# Designing a minibinder against Cas6 2

The target is CRISPR-associated endoribonuclease Cas6 2 from Methanocaldococcus jannaschii: MRLKLSLTPKQDFSFDKINKHTIQGFIYSLLKDTEFGEMHNQPRFKFWCFSDIFPPNDFVKGEDKYLLISSPREEFINVLYERLDNLEEVNLNNFKFEVSELKKFDLKVKNKFITGSPIVLYKDKDRGEYIKFYDDDFDLMFFVQRLQDNAVKKYKAFYNEEPVLNGFIFDRISPRVRNGRVDVYVRIAKKGREFLVVGTTWKLLEKIKIRKEERKFYKFIMDCGLGEKNSLGFGFINPIK

The starting minibinder has 63 residues: MKKLKIKFEKSPDGKHIRVRIYGLSFILENSDESKKFVRRLIRNNGDDDSDTSDDGDSSLFDL

Modelled complex:
Amino acid sequence: MRLKLSLTPKQDFSFDKINKHTIQGFIYSLLKDTEFGEMHNQPRFKFWCFSDIFPPNDFVKGEDKYLLISSPREEFINVLYERLDNLEEVNLNNFKFEVSELKKFDLKVKNKFITGSPIVLYKDKDRGEYIKFYDDDFDLMFFVQRLQDNAVKKYKAFYNEEPVLNGFIFDRISPRVRNGRVDVYVRIAKKGREFLVVGTTWKLLEKIKIRKEERKFYKFIMDCGLGEKNSLGFGFINPIK
Amino acid sequence: MKKLKIKFEKSPDGKHIRVRIYGLSFILENSDESKKFVRRLIRNNGDDDSDTSDDGDSSLFDL
Repeated sequence: MRLKLSLTPKQDFSFDKINKHTIQGFIYSLLKDTEFGEMHNQPRFKFWCFSDIFPPNDFVKGEDKYLLISSPREEFINVLYERLDNLEEVNLNNFKFEVSELKKFDLKVKNKFITGSPIVLYKDKDRGEYIKFYDDDFDLMFFVQRLQDNAVKKYKAFYNEEPVLNGFIFDRISPRVRNGRVDVYVRIAKKGREFLVVGTTWKLLEKIKIRKEERKFYKFIMDCGLGEKNSLGFGFINPIK
Repeated sequence: MKKLKIKFEKSPDGKHIRVRIYGLSFILENSDESKKFVRRLIRNNGDDDSDTSDDGDSSLFDL
């Protein structure tokens, strides 16, 4: 299930003033006194994701921005909807917004996807090393295997069953290339500390044929997100035609 | 050492490159950076002649 949150800025400010940790902190602040209130403190999959803020340019007073939030837990989205529906004003990093649209929706499974936020995968989690396309040792099959293994692990943790998946998670893939580069560097600011997360964005992730028995798996990844750090706003995907 | 059969093709208009490994198609815009990436990919994953599997240019896309 998904939620669209549209926000009207009350002042002009730079796009970089609102980072992914700011958004995550806001969402968890709405959940504080709910069954989801302690979720951020647990070393487990959170089973929710959010997109980048669109359009990806500076905030201008009176000009709407939006983001999408998803979860395979319908109650998570329902609670967020109720808490946001009661707000006239949203504060992100001391910048004020009006809520201009709030929409709850569910999407049918499709076989083509685009990223709404960068996909993050570890090369070596213990060393904090991300898979980077620019590295001399980049291995495309390793990337695809890690993408699939991460998705299967989350599915198993959520449903306590093996997913049905025949062949590759995607058959045709095309990255978004910007200035000749595939890798996207995202700065995260948390309590006066900054660090970089490295991910990739995709203009096509396609499974040519999704069998009926595979639909539950693809519905799950649409709602949960792909790769690491979903609840920090990475790995959000949108179906396309 | 594992050797993978890697096949790459140009689109008819020359705007894209497709890299095929098994049943996976990886599609890039045809640029110098994409060509460097493909050469690294072939070096790291296989060492096969990708030009011999088609009877001329093949379509990278069903358009």

Binder strand 3 pairs with a target strand, with Ser25 and Ile27 making backbone hydrogen bonds along the target's Asp171 to Ser174. Binder Leu24 and Phe26 rest on a hydrophobic surface that includes target Phe133, Leu140, Phe168, Ile173 and Trp202. Binder helix 1 faces the target's aspartate-rich loop, Phe133 to Asp139.

All structures and binding changes are computed rather than measured, reflecting how a structure prediction model rates each interface. Each mutant is made from and compared with the reference, the best design so far.

## 1. Gly23Lys + Ser25Glu + Asn44His

Predicted binding is weaker with Gly23Lys + Ser25Glu + Asn44His. Glu25 keeps the strand pairing and adds a salt bridge to target Arg172, while Lys23 hardly reaches the target. On the helix, His44 loses asparagine's hydrogen bonds to the backbone of target Asp136 and Phe138, which may outweigh the new bridge.

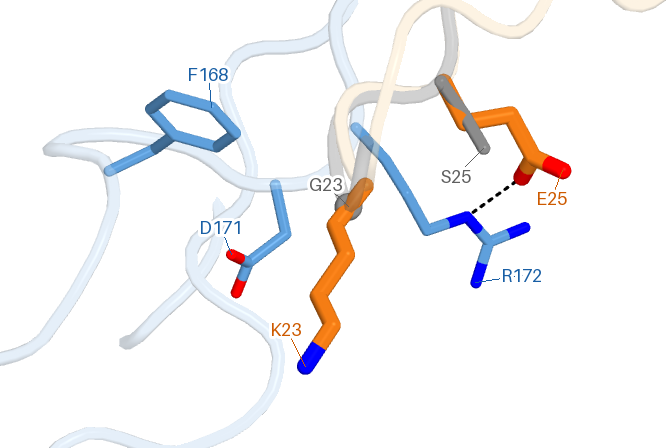
Ser25Glu and Gly23Lys beside Phe168, Asp171 and Arg172, with old side chains gray, new ones orange and target residues blue. Dashes in these pictures mark polar contacts in a single prediction; only those that persist from model to model count as bonds in the text.

## 2. Gly23Tyr + Asp62Tyr

Gly23Tyr + Asp62Tyr leaves predicted binding about the same. Both sit in binder loops: Tyr23 leans on target Phe168, which glycine only grazes, and position 62 makes no lasting contact either way. The starting design remains the reference.

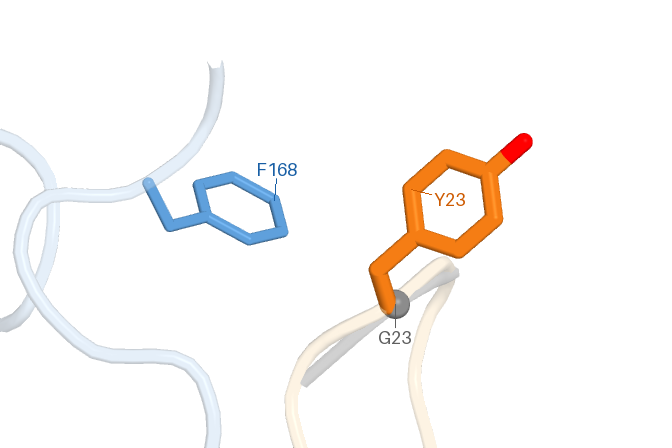
Gly23Tyr beside target Phe168.

## 3. Ile27Tyr + Glu33Leu

With Ile27Tyr + Glu33Leu, predicted binding is slightly weaker. Tyr27 keeps its backbone bonds and reaches target Arg172, while binder Ser25 loses contact with that arginine. Leu33 still meets target Gly180 and adds Tyr134. These contacts do not clearly explain the decline.

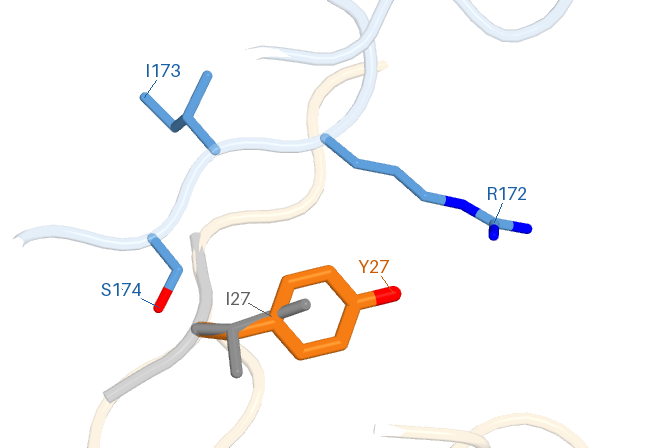
Ile27Tyr with target Arg172, Ile173 and Ser174.

## 4. Arg40Lys

Arg40Lys strengthens predicted binding and is carried forward. From helix 1, arginine hydrogen-bonds to the backbone of target Phe133; lysine also bonds to the backbones of Tyr134 and Asp135 and lies against Asp136. Its compact ammonium group plausibly fits among the loop's carbonyl oxygens better than a flat guanidinium.

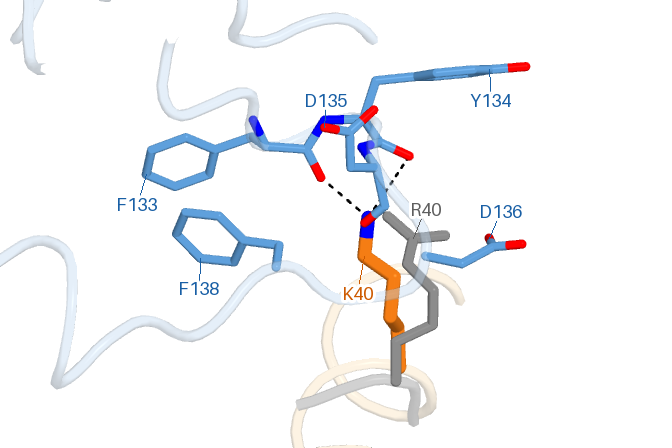
Arg40Lys with target Phe133, Tyr134, Asp135 and Asp136.

## 5. Lys40Val

Lys40Val weakens predicted binding. Valine is short and has no side-chain donor, so the hydrogen bonds to the target loop vanish, leaving only glancing contact with Asp135 and Asp136. This position appears to need reach and a polar tip.

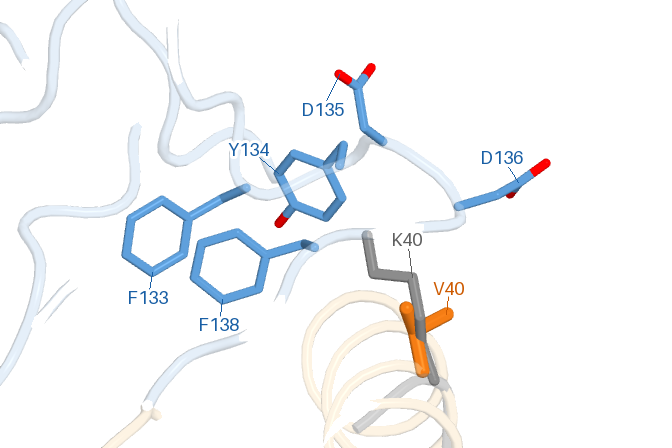
Lys40Val with target Phe133, Tyr134, Asp135 and Asp136.

## 6. Leu24Ile + Leu28Lys

Leu24Ile + Leu28Lys gives far weaker predicted binding, with no reliable placement of the binder. In the reference, Leu24 contacts target Leu140, Phe168 and Ile173, and Leu28 covers Pro175. Altered branching or a new charge could disturb this nonpolar packing, but their effects cannot be separated.

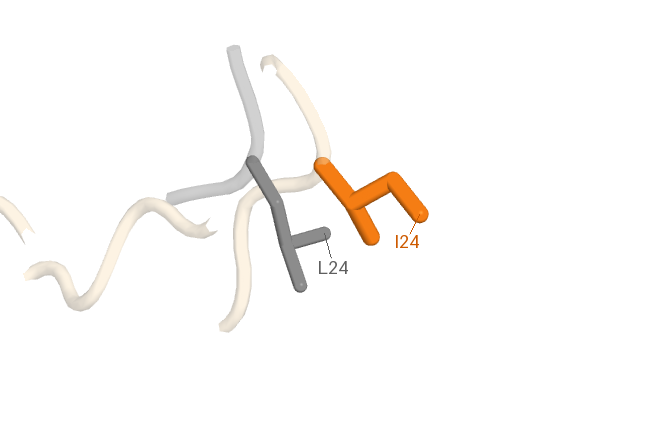
Leu24Ile, with the old binder overlaid on the new pose.

## 7. Leu24Trp + Phe26Met

Predicted binding is much weaker for Leu24Trp + Phe26Met, and the modelled arrangement is uncertain. Both original side chains lie against target Leu140 and Ile173. Tryptophan may be too bulky here, and flexible methionine may fill the ring's place poorly.

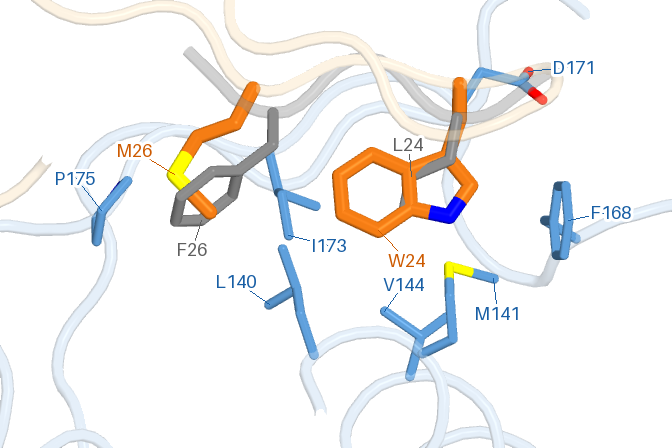
Leu24Trp and Phe26Met with target Leu140, Phe168, Ile173 and Pro175.

## 8. Asn44Tyr

The single replacement Asn44Tyr makes predicted binding weaker. Tyrosine touches target Asp136 but gives up the hydrogen bonds to the Asp136 and Phe138 backbone, and binder Lys40 loses its bond to Phe133. Together with the earlier histidine, this suggests that a small amide suits the loop better than a ring.

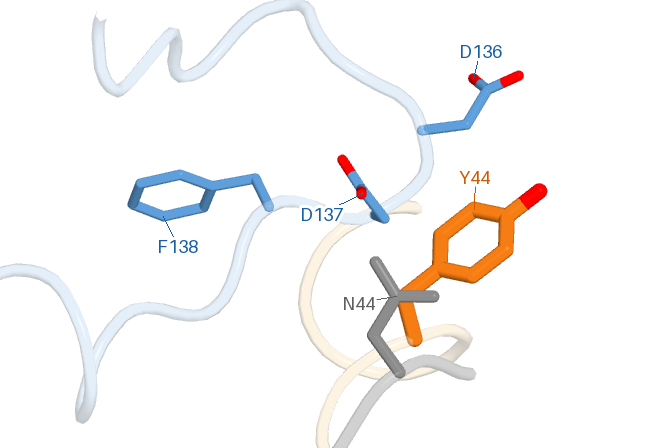
Asn44Tyr beside target Asp136, Asp137 and Phe138.

## 9. Gly23Val + Ile27Glu + Glu33Tyr

For Gly23Val + Ile27Glu + Glu33Tyr, predicted binding is far weaker. The complex is too uncertain to interpret new contacts. Valine might strain the binder loop, and glutamate favors strands less than the isoleucine that pairs with target Ile173. Tyrosine, replacing a neighbor of target Gly180, could also contribute.

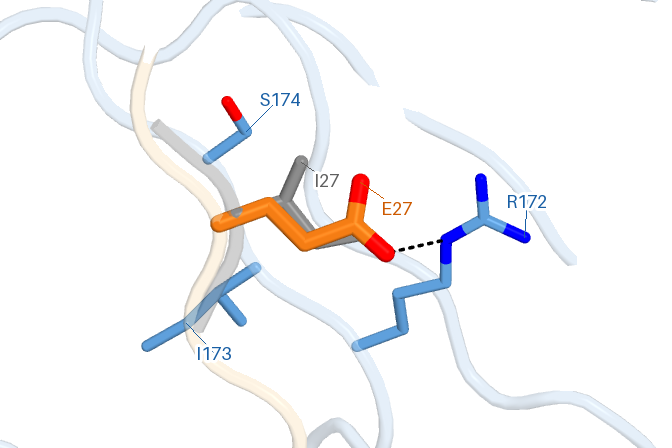
Ile27Glu with target Arg172, Ile173 and Ser174.

## 10. Tyr22Ala + Glu29Pro + Phe37Leu

Tyr22Ala + Glu29Pro + Phe37Leu makes predicted binding far stronger and becomes the reference. In strand 3, Pro29 trades a salt bridge with target Lys203 for nonpolar contact with Val177. Ala22 largely withdraws from target Phe168, as Leu37 does from Phe133 and Phe138.

The contacts alone do not explain so large a gain. Proline may stiffen the binder, or smaller side chains may ease its approach, but no single replacement can take the credit.

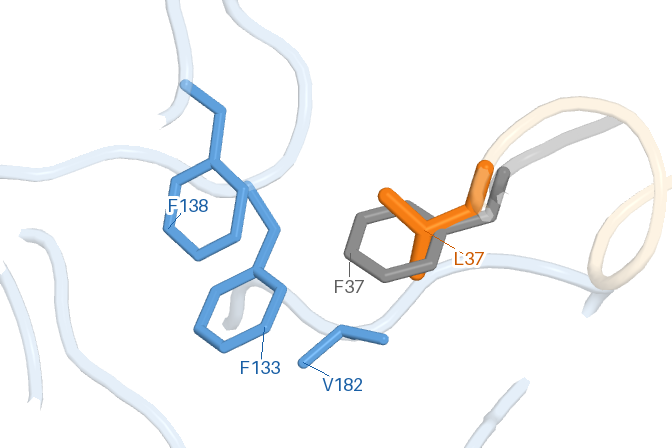
Phe37Leu with target Phe133, Phe138 and Val182.

## 11. Asn45Ser

Predicted binding holds steady with Asn45Ser, and the reference stays. The shorter serine on helix 1 loses the hydrogen bond to target Asp139, so that bond seems to contribute little.

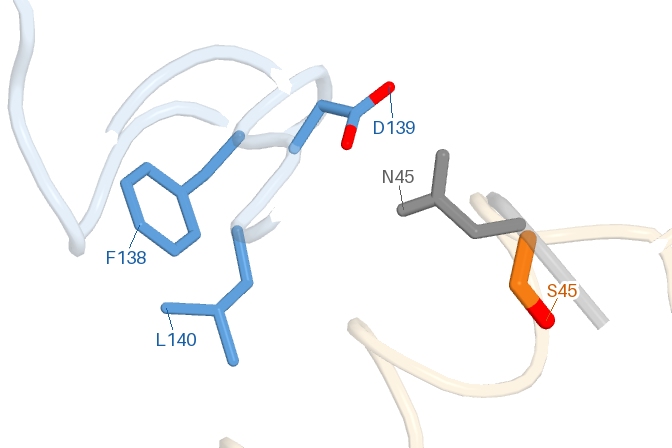
Asn45Ser near target Phe138, Asp139 and Leu140.

## 12. Phe26Leu

Phe26Leu has little effect on predicted binding and is not kept. Leucine retains contact with target Leu140, Ile173 and Pro175 while losing Phe133 and Trp202. Hydrophobic bulk appears sufficient here, even without an aromatic ring.

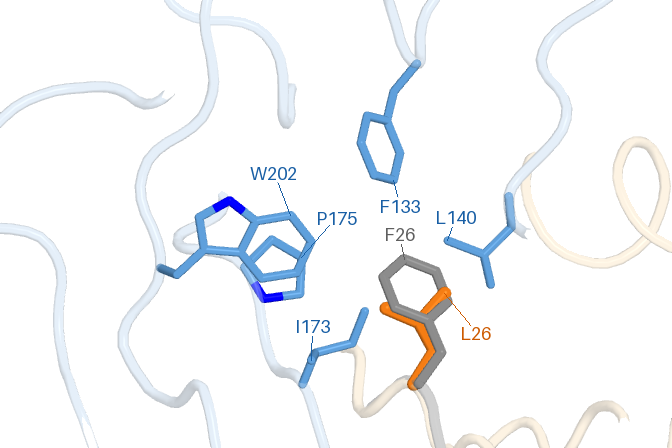
Phe26Leu with target Phe133, Leu140, Ile173, Pro175 and Trp202.

## 13. Lys40Arg + Asn45Gln

After Lys40Arg + Asn45Gln, predicted binding is essentially unchanged, so the reference stands. Arg40 loses the backbone bonds to target Tyr134 and Asp135, while Gln45 keeps the Asp139 bond and reaches the Leu140 backbone. Since arginine fared worse than lysine earlier, glutamine may be offsetting a loss.

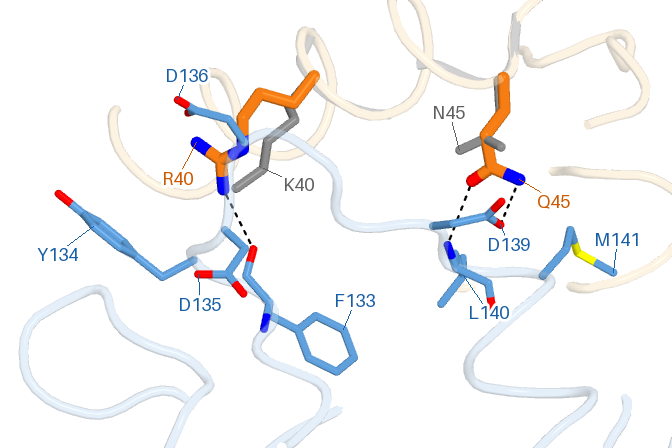
Lys40Arg and Asn45Gln with target Phe133 to Asp136 and Asp139 to Met141.

## 14. Met1Gly + Leu24Phe + Asn45Ile

Met1Gly + Leu24Phe + Asn45Ile greatly weakens predicted binding. Position 1 makes no stable contact, and Ile45 loses the target Asp139 bond that serine could do without. Phe24 extends its contacts to target Val144 and Phe170, while binder Arg18 comes close to the likewise positive target Arg172. The larger ring may shift the binder unfavorably, though this mutant does not isolate it.

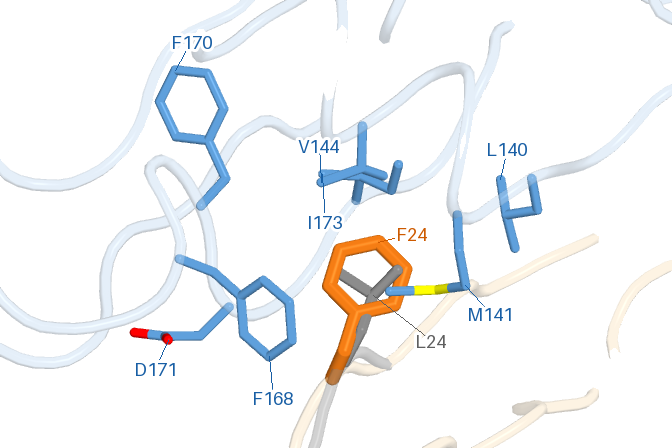
Leu24Phe among target Leu140, Val144, Phe168, Phe170 and Ile173.

## 15. Asn45His + Gly56Ser

Predicted binding is probably weaker with Asn45His + Gly56Ser. His45 exchanges the hydrogen bond to target Asp139 for one to the Phe138 backbone, and loop position 56 stays out of steady contact. Binder Arg18 again nears target Arg172, a possible source of repulsion.

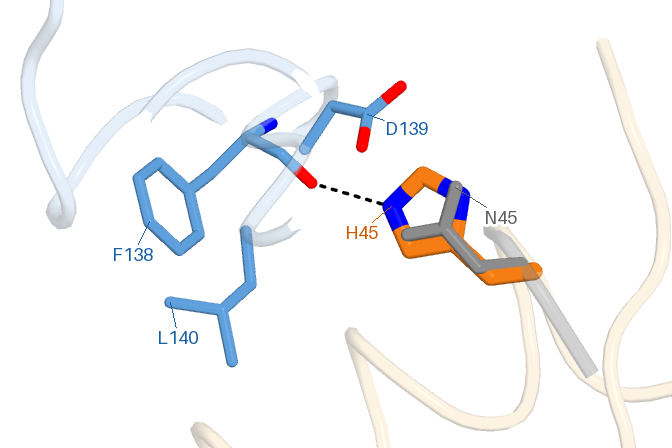
Asn45His beside target Phe138, Asp139 and Leu140.

## 16. Phe26Ser + Lys40Ala

Phe26Ser + Lys40Ala leaves predicted binding far weaker, without a dependable bound structure. Serine lacks the nonpolar bulk that covers target Leu140, Ile173 and Pro175, and alanine cannot make lysine's bonds to the loop. Strand and helix probably each lose an anchor.

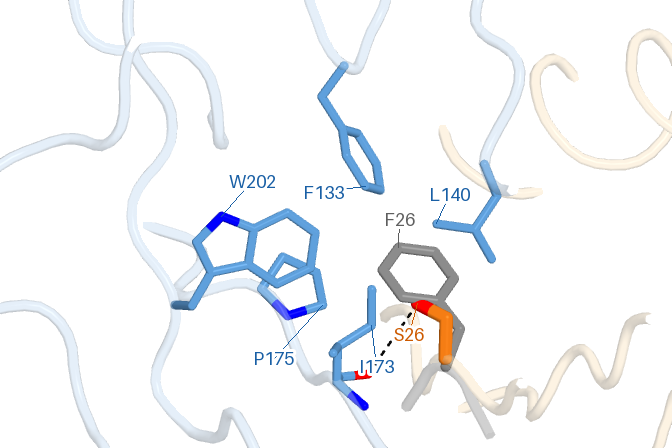
Phe26Ser with target Phe133, Leu140, Ile173, Pro175 and Trp202.

## 17. Leu4Tyr + Asn45Gln

With Leu4Tyr + Asn45Gln, predicted binding is stronger, and both replacements enter the reference. From a binder loop, Tyr4 settles against target Met141, which leucine only brushes; aromatic rings often pair well with methionine. The longer Gln45 keeps its bond to target Asp139, lies against that residue and adds a bond to the Leu140 backbone. Either replacement, or both, may help.

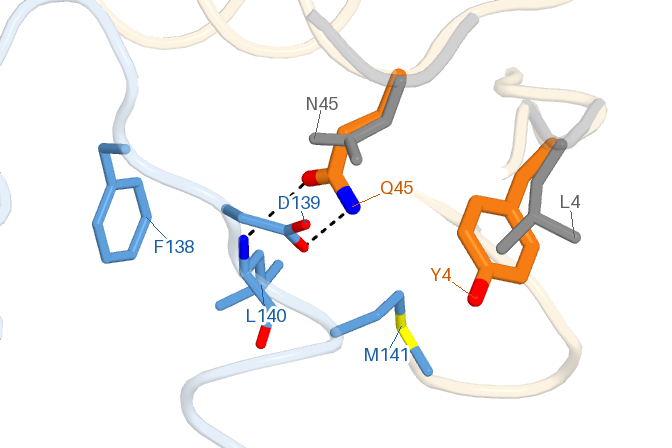
Asn45Gln and Leu4Tyr with target Phe138 to Met141.

## 18. Pro12Lys + Gln45Asn

Pro12Lys + Gln45Asn scarcely alters predicted binding and is not kept. Loop position 12 has no stable target contact before or after. Asn45 now bonds to both target Asp139 and the Leu140 backbone, as glutamine does, hinting that the extra length is dispensable in this setting.

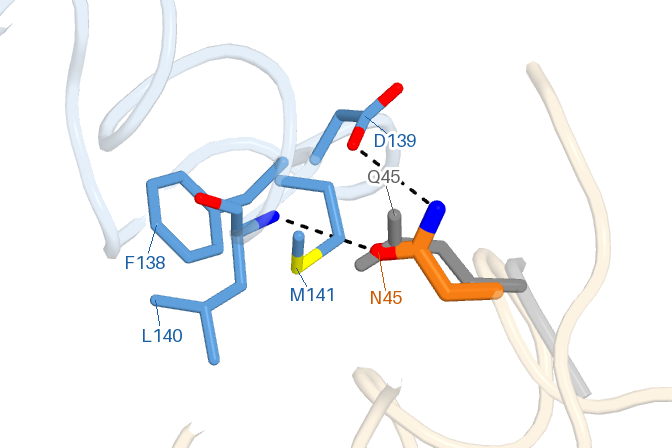
Gln45Asn with target Phe138 to Met141.

## What this target wants from a binder

The best design carries Leu4Tyr + Tyr22Ala + Glu29Pro + Phe37Leu + Arg40Lys + Asn45Gln, and its predicted binding is far stronger than the starting design's, with a confidently modelled interface.

Its sequence is: MKKYKIKFEKSPDGKHIRVRIAGLSFILPNSDESKKLVRKLIRNQGDDDSDTSDDGDSSLFDL

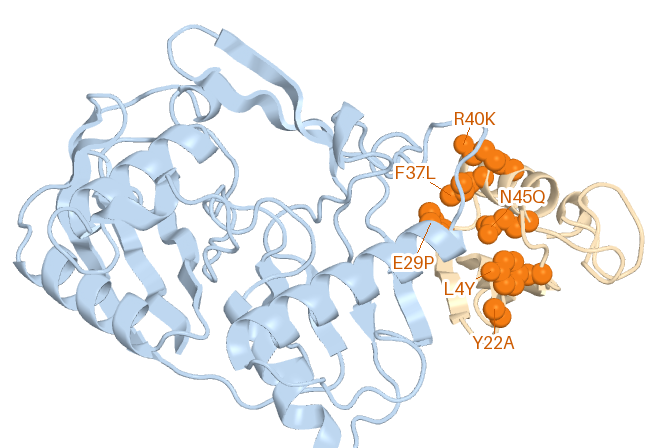
The final complex, with the target pale blue, the binder pale orange and side chains that differ from the start as orange spheres.

The predictions favor a binder strand paired with target Asp171 to Ser174 through positions 25 and 27, with leucine at 24 and phenylalanine or leucine at 26 covering target Leu140 and Ile173. On the helix, they favor Lys40 and Asn44, whose polar tips hydrogen-bond to the backbone of the acidic loop. Ala22, Pro29 and Leu37 are favored as a set, as is Tyr4 with Gln45, although position 45 also tolerates asparagine or serine.

They argue against valine at 40 and rings at 44. Replacing Leu24 or making position 26 small and polar also looks risky, though that evidence comes only from combined replacements. Added contacts alone are a poor guide to stronger predicted binding.